Shaping a minibinder for CheW

The target is the chemotaxis protein CheW from Paenibacillus.

Target sequence: MSAPMRYVQFGIGGESYAIPIQEVSEIIRVQAITAIPAGREDMIGVIELREKVVPIISLRKAFGLPDVPPMKQARIVVVRRGMEHIGIVVDCVYKIANVSGITASPERFGRRNGHYLSGMCLTDMGMVALLDMDRLLLHG

Starting binder sequence: SEKERDENITESFKILMELFKNLVIPEYAEEYLEIVIEKFAGNEETKAKMRKLAKEFLKKEAEAAKQ

Modelled complex:
């Protein structure tokens, strides 16, 4: 594992999560979201960002957590997947962390949100769950 | 410029429709697309372009569902 892996570390419901920095286009403050009925509860609407329409997913709703107003520290982490841009609302963003390359078991440990996770990694702040955007988008 | 913005919004809309089966339950698809068009298209010409794209997309999705 030659190159250091850098991750954006963020919080949802008091738990830490991370995604690879290469998947993050930008991190912005929560702004007005145009609500759209989508049938999927975690798909809460869209925003315009840099002349693109970006769909917004609430991770609290995806994880089955209580629906609360966004905290002051809440952010939208804009994820890029090829040509696609998707925003995820998180409670806060902690930092960009270096990872020592520990590959955690793929087992989900009986958590509701376990099937959205691709594994665990070790950071200087401890163990952090890795969010899998493909699984999040596929599952509602 | 407004022309450049309109082109970028239209391209983004095409990409959004590719995500569509993961983000929106099919029963809501037409309403979802119409709200996006009304909210973000800057003029009637752009709305017409986007509606044409949405109509073709929905027709293709309806045909695929029959298979």
């Amino acid at each position: 594992m030659s190159a250091p892996m850098r991750y954006v570390q963020f919080g949802i419901g008091g738990e830490s999560y991370a995604i690879p920095i290469q998947e993050v286009s930008e991190i912005i403050r929560v702004q007005a979201i145009t609500a759209i009925p989508a049938g999927r509860e975690d798909m809460i609407g869209v925003i315009e960002l840099r002349e693109k329409v970006v769909p917004i997913i609430s991770l609290r709703k995806a994880f089955g957590l209580p629906d609360v107003p966004p905290m002051k520290q809440a952010r939208i982490v804009v994820v890029r997947r090829g040509m696609e841009h998707i925003g995820i609302v998180v409670d806060c963003v902690y930092k960009i962390a270096n990872v020592s390359g520990i590959t955690a078991s793929p087992e989900r440990f009986g958590r509701r949100n376990g099937h959205y996770l691709s594994g665990m990694c070790l950071t200087d702040m401890g163990m952090v769950a890795l969010l899998d955007m493909d699984r999040l988008l596929l599952h509602g | 410029s407004e022309k450049e913005r309109d082109e970028n919004i239209t391209e983004s809309f095409k990409i959004l429709m590719e995500l569509f089966k993961n983000l929106v339950i099919p029963e809501y698809a037409e309403e979802y697309l119409e709200i996006v068009i009304e909210k973000f298209a800057g003029n009637e010409e752009t709305k017409a372009k986007m509606r044409k794209l949405a109509k073709e997309f929905l027709k293709k999705e309806a045909e695929a569902a029959k298979q």

Every structure and binding outcome here is a prediction from computed models of the complex, and none has been measured.

Is changing the binder by Ile15Glu and Ile25Gly favourable for binding? The pair is predicted to be about neutral, so the starting design remains the incumbent, the best design so far. In the binder's first helix, Ile15 rests against target Met83 and Glu84, which Glu15 only grazes. In the binder's loop, Gly25 gives up a backbone hydrogen bond to target Ala38 and contact with Gly39. Neighbouring binder Val24 gains a backbone bond to target Gly39, which may compensate.

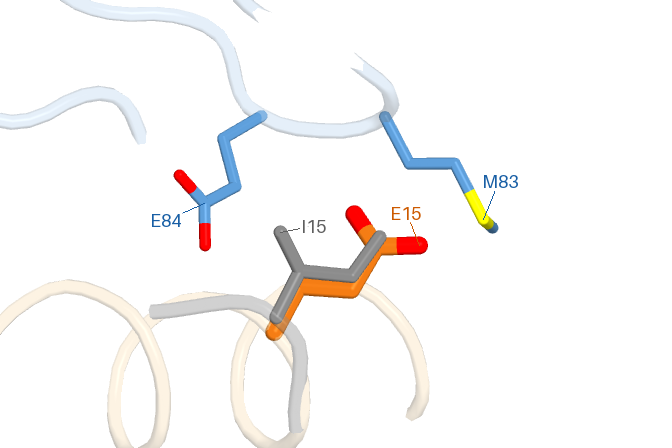
Ile15Glu beside target Met83 and Glu84, with the old side chain in gray, the new one in orange and target residues in blue. The close-ups each come from a single predicted structure, whose polar contacts are dashed; some don't hold up in repeat predictions, and the text doesn't count them.

How does a variant with Ile9Phe, Ile15Thr and Leu19Phe compare with the incumbent? It is predicted to bind far more weakly. Binder Ile9 normally sits against target Glu48, Glu51 and Lys52, while Ile15 and Leu19 together cover target Met83, Glu84 and Ile86. The new rings may be too bulky for this helix face, but the variant has no reliable modelled placement to show which change is responsible.

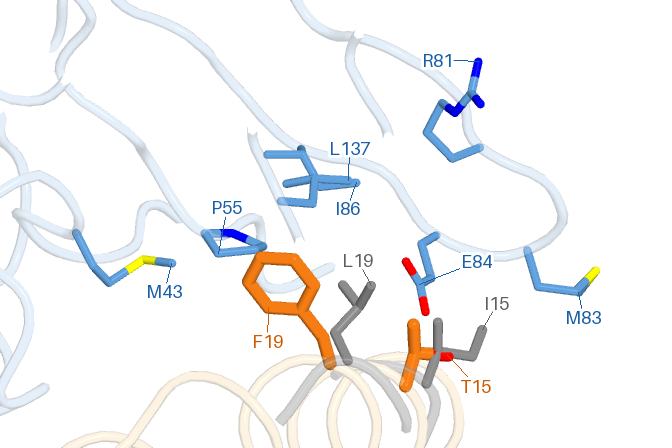
Leu19Phe and Ile15Thr near target Pro55, Met83, Glu84 and Ile86.

Do Leu16Trp, Tyr28Arg and Lys39Arg cost any binding? Yes, predicted binding falls. In the incumbent, Leu16 touches target Pro55, Tyr28 lies along target Pro37 to Gly39, and Lys39 meets target Thr34. The variant's position on the target is uncertain, so crowding by the large tryptophan is only one possible cause.

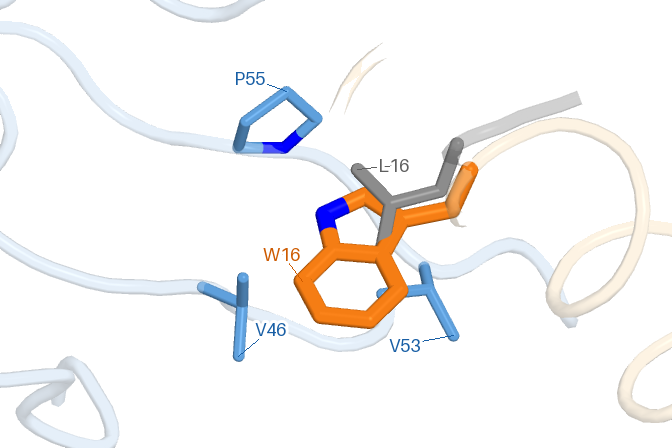
Leu16Trp with target Val46, Val53 and Pro55.

Are Glu4Asp, Tyr28Asn and Ile35Phe favourable or unfavourable together? They are predicted to be strongly unfavourable. Binder Glu4 hardly reaches the target, but Tyr28 and Ile35, in the second helix, cover the target loop from Ile36 to Gly39. Shrinking one and enlarging the other could spoil that fit, though no dependable complex emerges to confirm it.

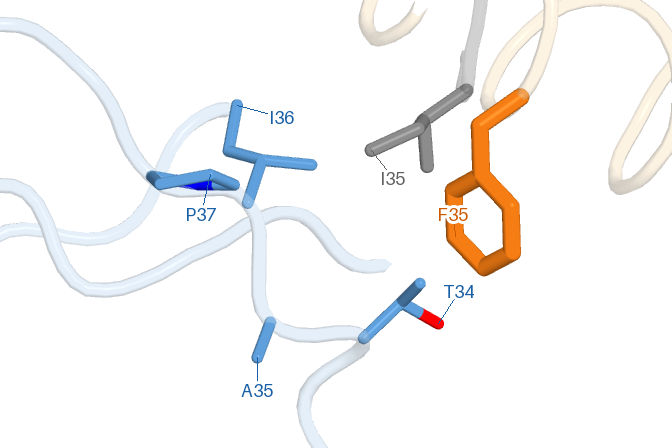
Ile35Phe beside target Thr34, Ala35, Ile36 and Pro37.

How well does the Ile9His and Lys39Leu variant bind? Far more weakly than the incumbent, the prediction says. Histidine brings a polar ring to where isoleucine lay against target Glu48, Glu51 and Lys52, and leucine replaces the long, charged side chain by target Thr34. The model cannot place this variant with confidence, and either change could be to blame.

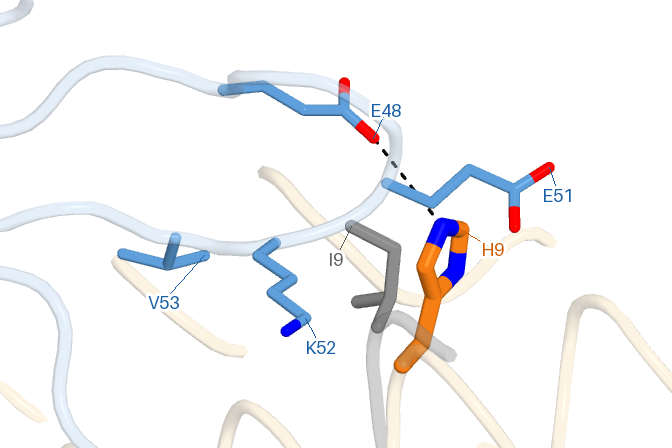
Ile9His among target Glu48, Glu51, Lys52 and Val53.

Does Leu19Glu cost anything? No, predicted binding roughly holds, and the incumbent stays. Binder Leu19 touches target Glu84 and Ile86. The glutamate loses the Ile86 contact and puts its negative charge near that of Glu84. This looks unhelpful, and the contacts do not explain why it is tolerated.

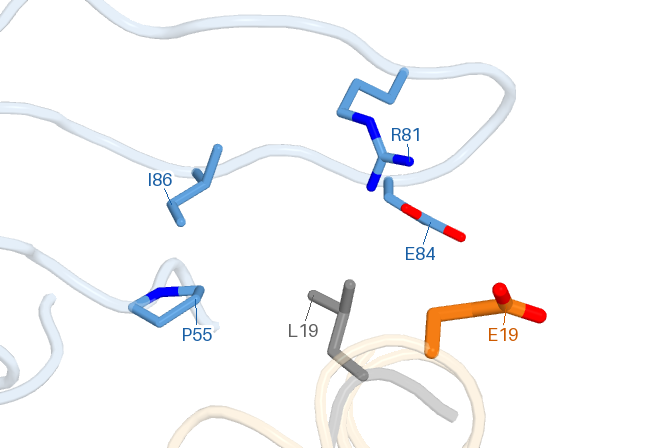
Leu19Glu with target Pro55, Arg81, Glu84 and Ile86.

Do Leu16Ser and Tyr32Ser help or hinder binding? They are predicted to help greatly, and this variant becomes the incumbent. Binder Ser16 trades leucine's contact with target Pro55 for a hydrogen bond to the backbone of target Val53. Binder Ser32 still touches target Ile36 but gives up the tyrosine's reach to Ala38 and Met43.

Elsewhere, binder Leu19, Phe20 and Leu23 gain contacts with target Pro55, Ile36 and Met43 respectively, although binder Phe40 loses target Val53. Removing bulk may let the surrounding hydrophobic side chains settle onto the target. Neither serine can take the credit alone.

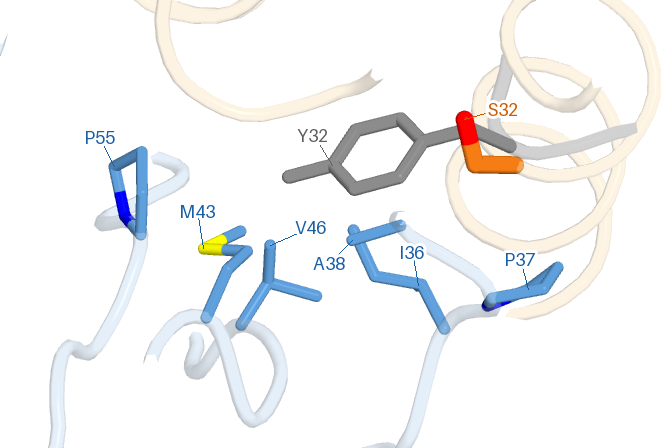
Tyr32Ser near target Ile36, Pro37, Ala38 and Met43.

How does a variant with Ile9Leu, Ile25Pro and Tyr28Glu compare with this new incumbent? Its predicted binding is much weaker. Binder Ile9 now spans target Glu48, Glu51, Lys52 and Val53, whereas leucine reaches only Glu48. Binder Pro25 loses the backbone bond to target Ala38, and Glu28 keeps only target Pro37 of the tyrosine's partners. Any of these losses could contribute.

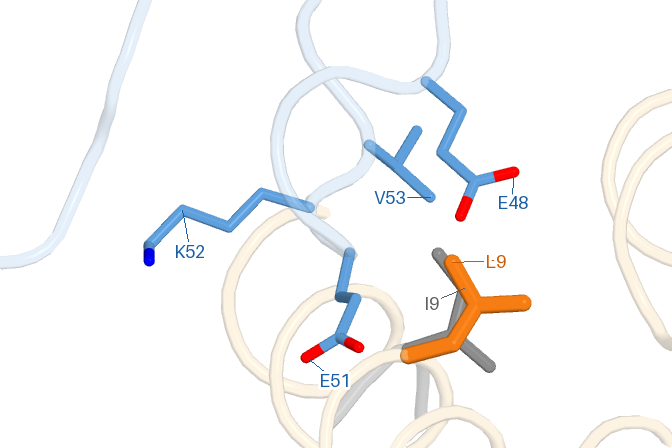
Ile9Leu among target Glu48, Glu51, Lys52 and Val53.

Does Ile25Pro alone carry a cost? Yes, a large loss of binding is predicted. Proline lies against target Ala38 and Gly39, but the backbone hydrogen bond to Ala38 is gone, as fits a residue with no amide hydrogen to donate. The earlier glycine variant lost that bond without a net penalty, so proline's rigidity may also matter, perhaps by keeping the binder's loop from finding a substitute.

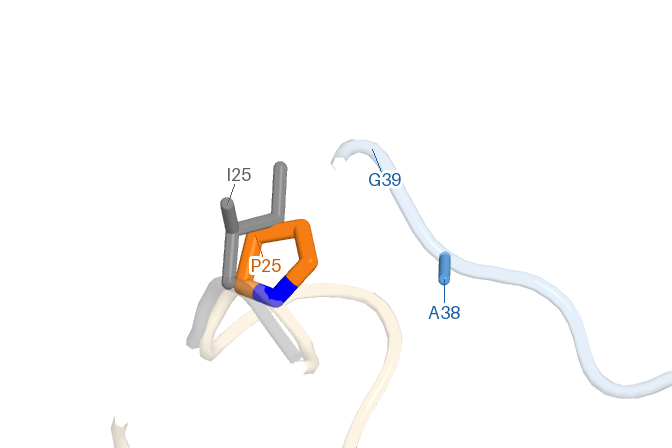
Ile25Pro beside target Ala38 and Gly39.

Is Glu18Tyr favourable or unfavourable? It is predicted to be unfavourable. Both side chains only brush target Glu84, so the ring adds no real packing. Binder Leu23 also loses contact with target Ile57, which hints at a small shift but does not clearly explain the result.

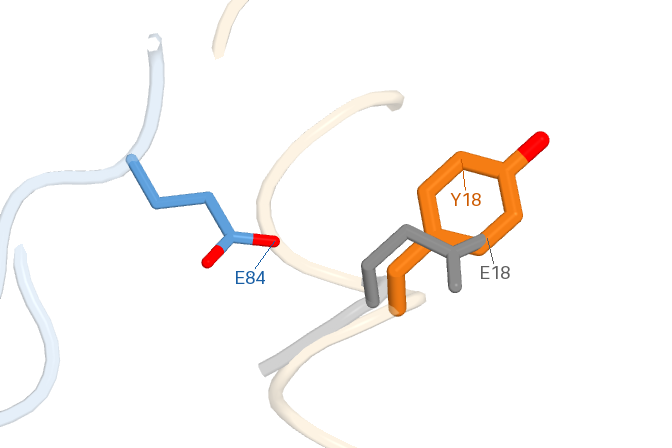
Glu18Tyr near target Glu84.

How does binding compare after Leu19Phe, Val24Tyr and Val36Thr? It is predicted to be far weaker. In the incumbent, Leu19 meets target Pro55, Glu84 and Leu137, Val24 meets target Ala38, and Val36 meets target Val46 and Val53. The variant adds large rings and puts a hydroxyl where those target valines would favour a nonpolar partner. No trustworthy arrangement is found, so the cause stays open.

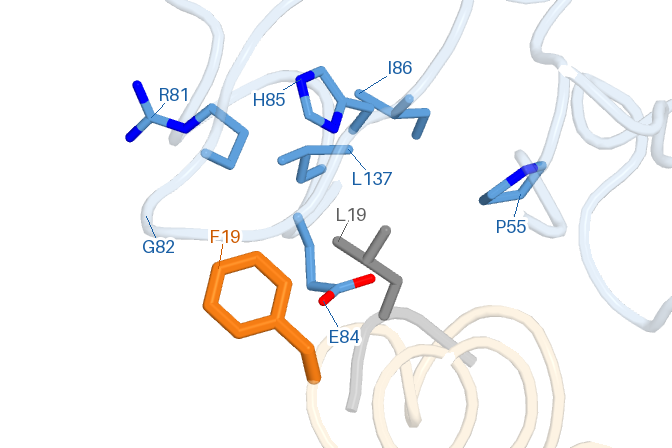
Leu19Phe with target Pro55, Glu84, Ile86 and Leu137.

Is any binding lost with Ile15Leu and Tyr28Gly? Yes, a great deal in the prediction. Binder Leu15 keeps target Met83 but loses Glu84, and Gly28 scarcely reaches the target loop that the tyrosine covered. Binder Phe20 and Ile35 both lose target Ile36. A new backbone bond from binder Leu23 to target Arg40 apparently cannot make up for the thinner packing.

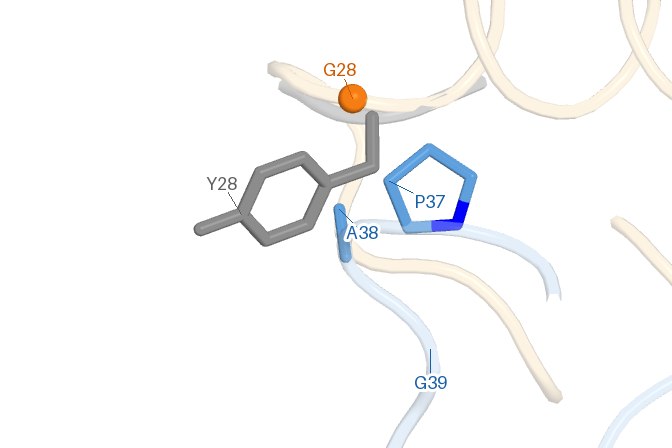
Tyr28Gly beside target Pro37, Ala38 and Gly39.

Does Ile25Ala work for or against binding? It is predicted to be favourable, and it joins the incumbent. Alanine gives up the contact with target Gly39 but keeps the backbone hydrogen bond to target Ala38. Together with the proline result, this suggests that the backbone matters more here than a large side chain, though the contacts do not show why smaller is better.

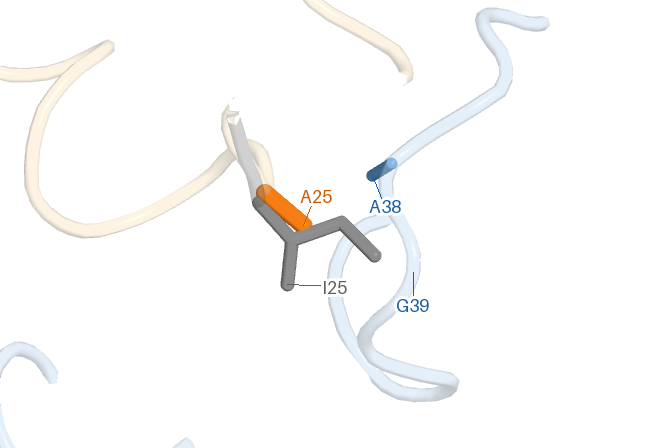
Ile25Ala beside target Ala38 and Gly39.

How does the Ile15Thr and Ser32Asn variant measure up? It is expected to bind far more weakly than the incumbent. Binder Thr15 loses target Met83 and only skims Glu84. Binder Asn32, like the incumbent's serine, touches target Ile36 and bonds to the backbone of Pro37. However, binder Ser16 loses its bond to target Val53, and binder Phe20 moves from target Ile36 to Pro55. Either change might have nudged the helices out of place.

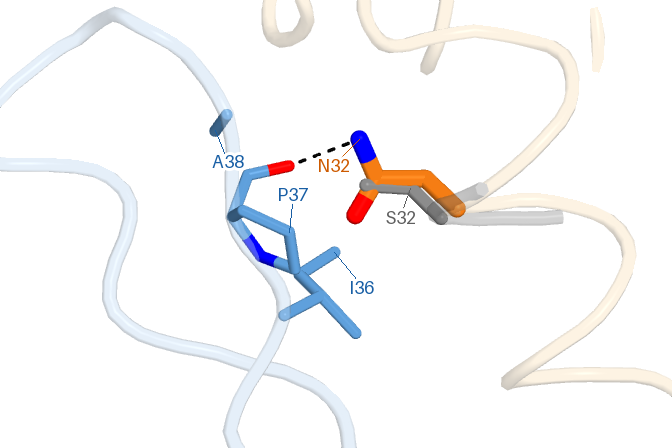
Ser32Asn with target Ile36, Pro37 and Ala38.

Do Glu4Asn, Ser16Leu and Asn22Val cost anything? No, they gain predicted binding, and all three are carried forward. Binder Val22 keeps the backbone hydrogen bond to target Arg40 and adds a hydrophobic contact with target Leu138. The restored Leu16 exchanges serine's hydrogen bond for packing against target Val53 and Pro55, and binder Phe40 regains Val53. Binder position 4 remains marginal, near target Glu51.

Added nonpolar contact plausibly explains the gain, though no change is isolated. Leucine's return also suggests that Tyr32Ser may have been the more useful of the earlier serine changes.

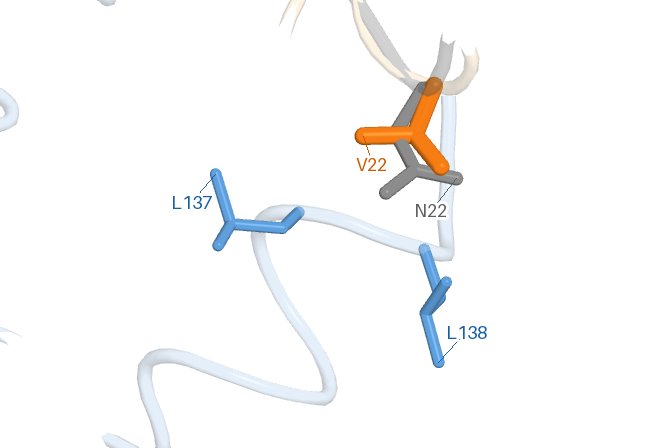
Asn22Val near target Leu137 and Leu138.

Are Tyr28Leu and Glu31Asp favourable or unfavourable? Neither, as they look neutral in the prediction, and the incumbent is kept. Binder Leu28 still covers target Pro37 and Ala38, though not Gly39, while the shorter Asp31 nearly loses Pro37. A substantial nonpolar side chain may therefore be enough at position 28, even without a ring.

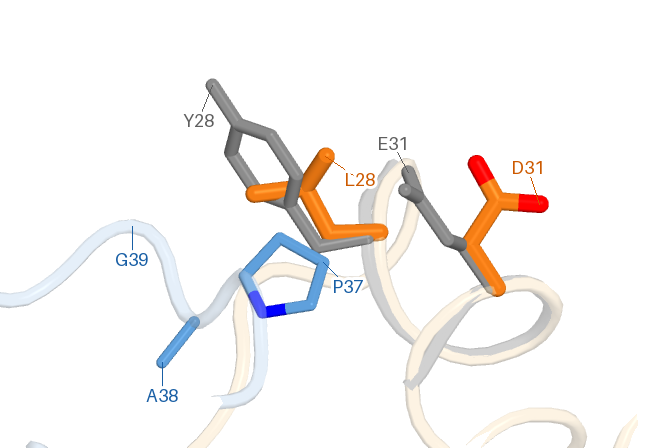
Tyr28Leu and Glu31Asp beside target Pro37, Ala38 and Gly39.

How does a variant with Ile9Gln, Leu23Glu and Tyr28Trp compare? It is predicted to bind far more weakly. Binder Leu23 sits on target Met43 and Pro55, a nonpolar patch where burying a charge would probably be costly. The other changes also replace well-packed residues, and without a credible modelled complex their effects cannot be separated.

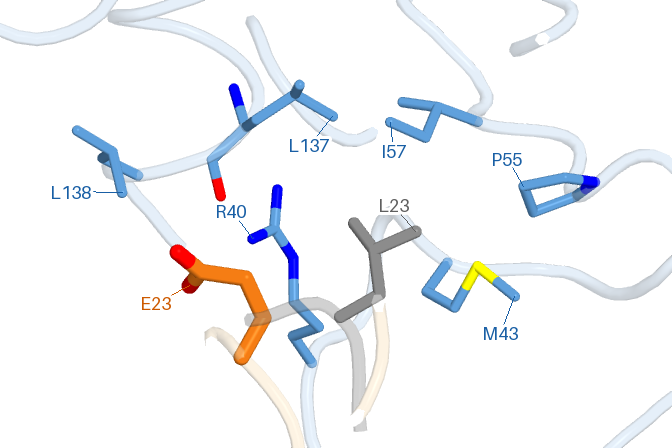
Leu23Glu, laid onto the incumbent's pose, near target Arg40, Met43, Pro55 and Ile57.

The best design overall carries Glu4Asn, Asn22Val, Ile25Ala and Tyr32Ser, with position 16 back at its original leucine. It is predicted to bind far better than the start, through a confidently modelled interface.

Final binder sequence: SEKNRDENITESFKILMELFKVLVAPEYAEESLEIVIEKFAGNEETKAKMRKLAKEFLKKEAEAAKQ

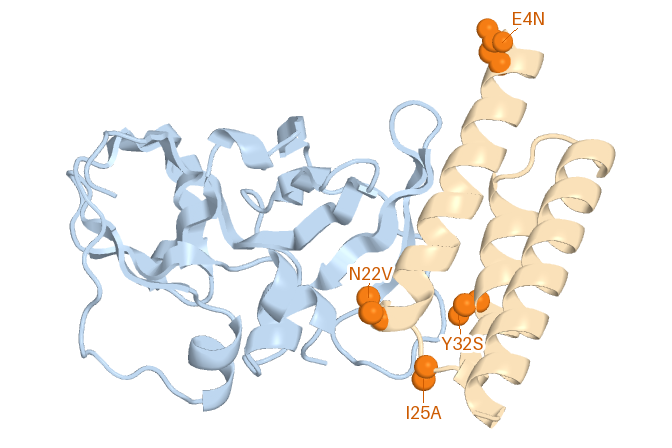
The final complex, with the target in pale blue, the binder in pale orange and side chains that differ from the start as orange spheres.

The predictions favour a binder that lays moderately sized hydrophobic side chains across CheW's strands. Binder Ile9, Leu16, Leu23 and Val36, joined by Phe40, cover the region around target Val46, Val53 and Pro55, while Val22 reaches target Leu138. Polar contacts border this patch: binder Arg5 forms a salt bridge with target Glu48, and binder Asn8 and Ser12 hydrogen-bond to target Glu51 and the Val53 backbone respectively. Those three binder residues were never varied, nor was Phe40, so their importance is inferred from structure alone.

Against the target loop from Ile36 to Gly39, the models favour a small residue at binder position 32, alanine at 25 with its backbone free to bond, and tyrosine or leucine at 28, supported by Phe20 and Ile35. The clearest things to avoid are proline at 25 and, less severely, tyrosine at 18. Evidence from combined changes also argues against replacing Ile9, putting large rings at 16, 19 or 35, placing a charge at 23, or making 28 tiny or strongly polar.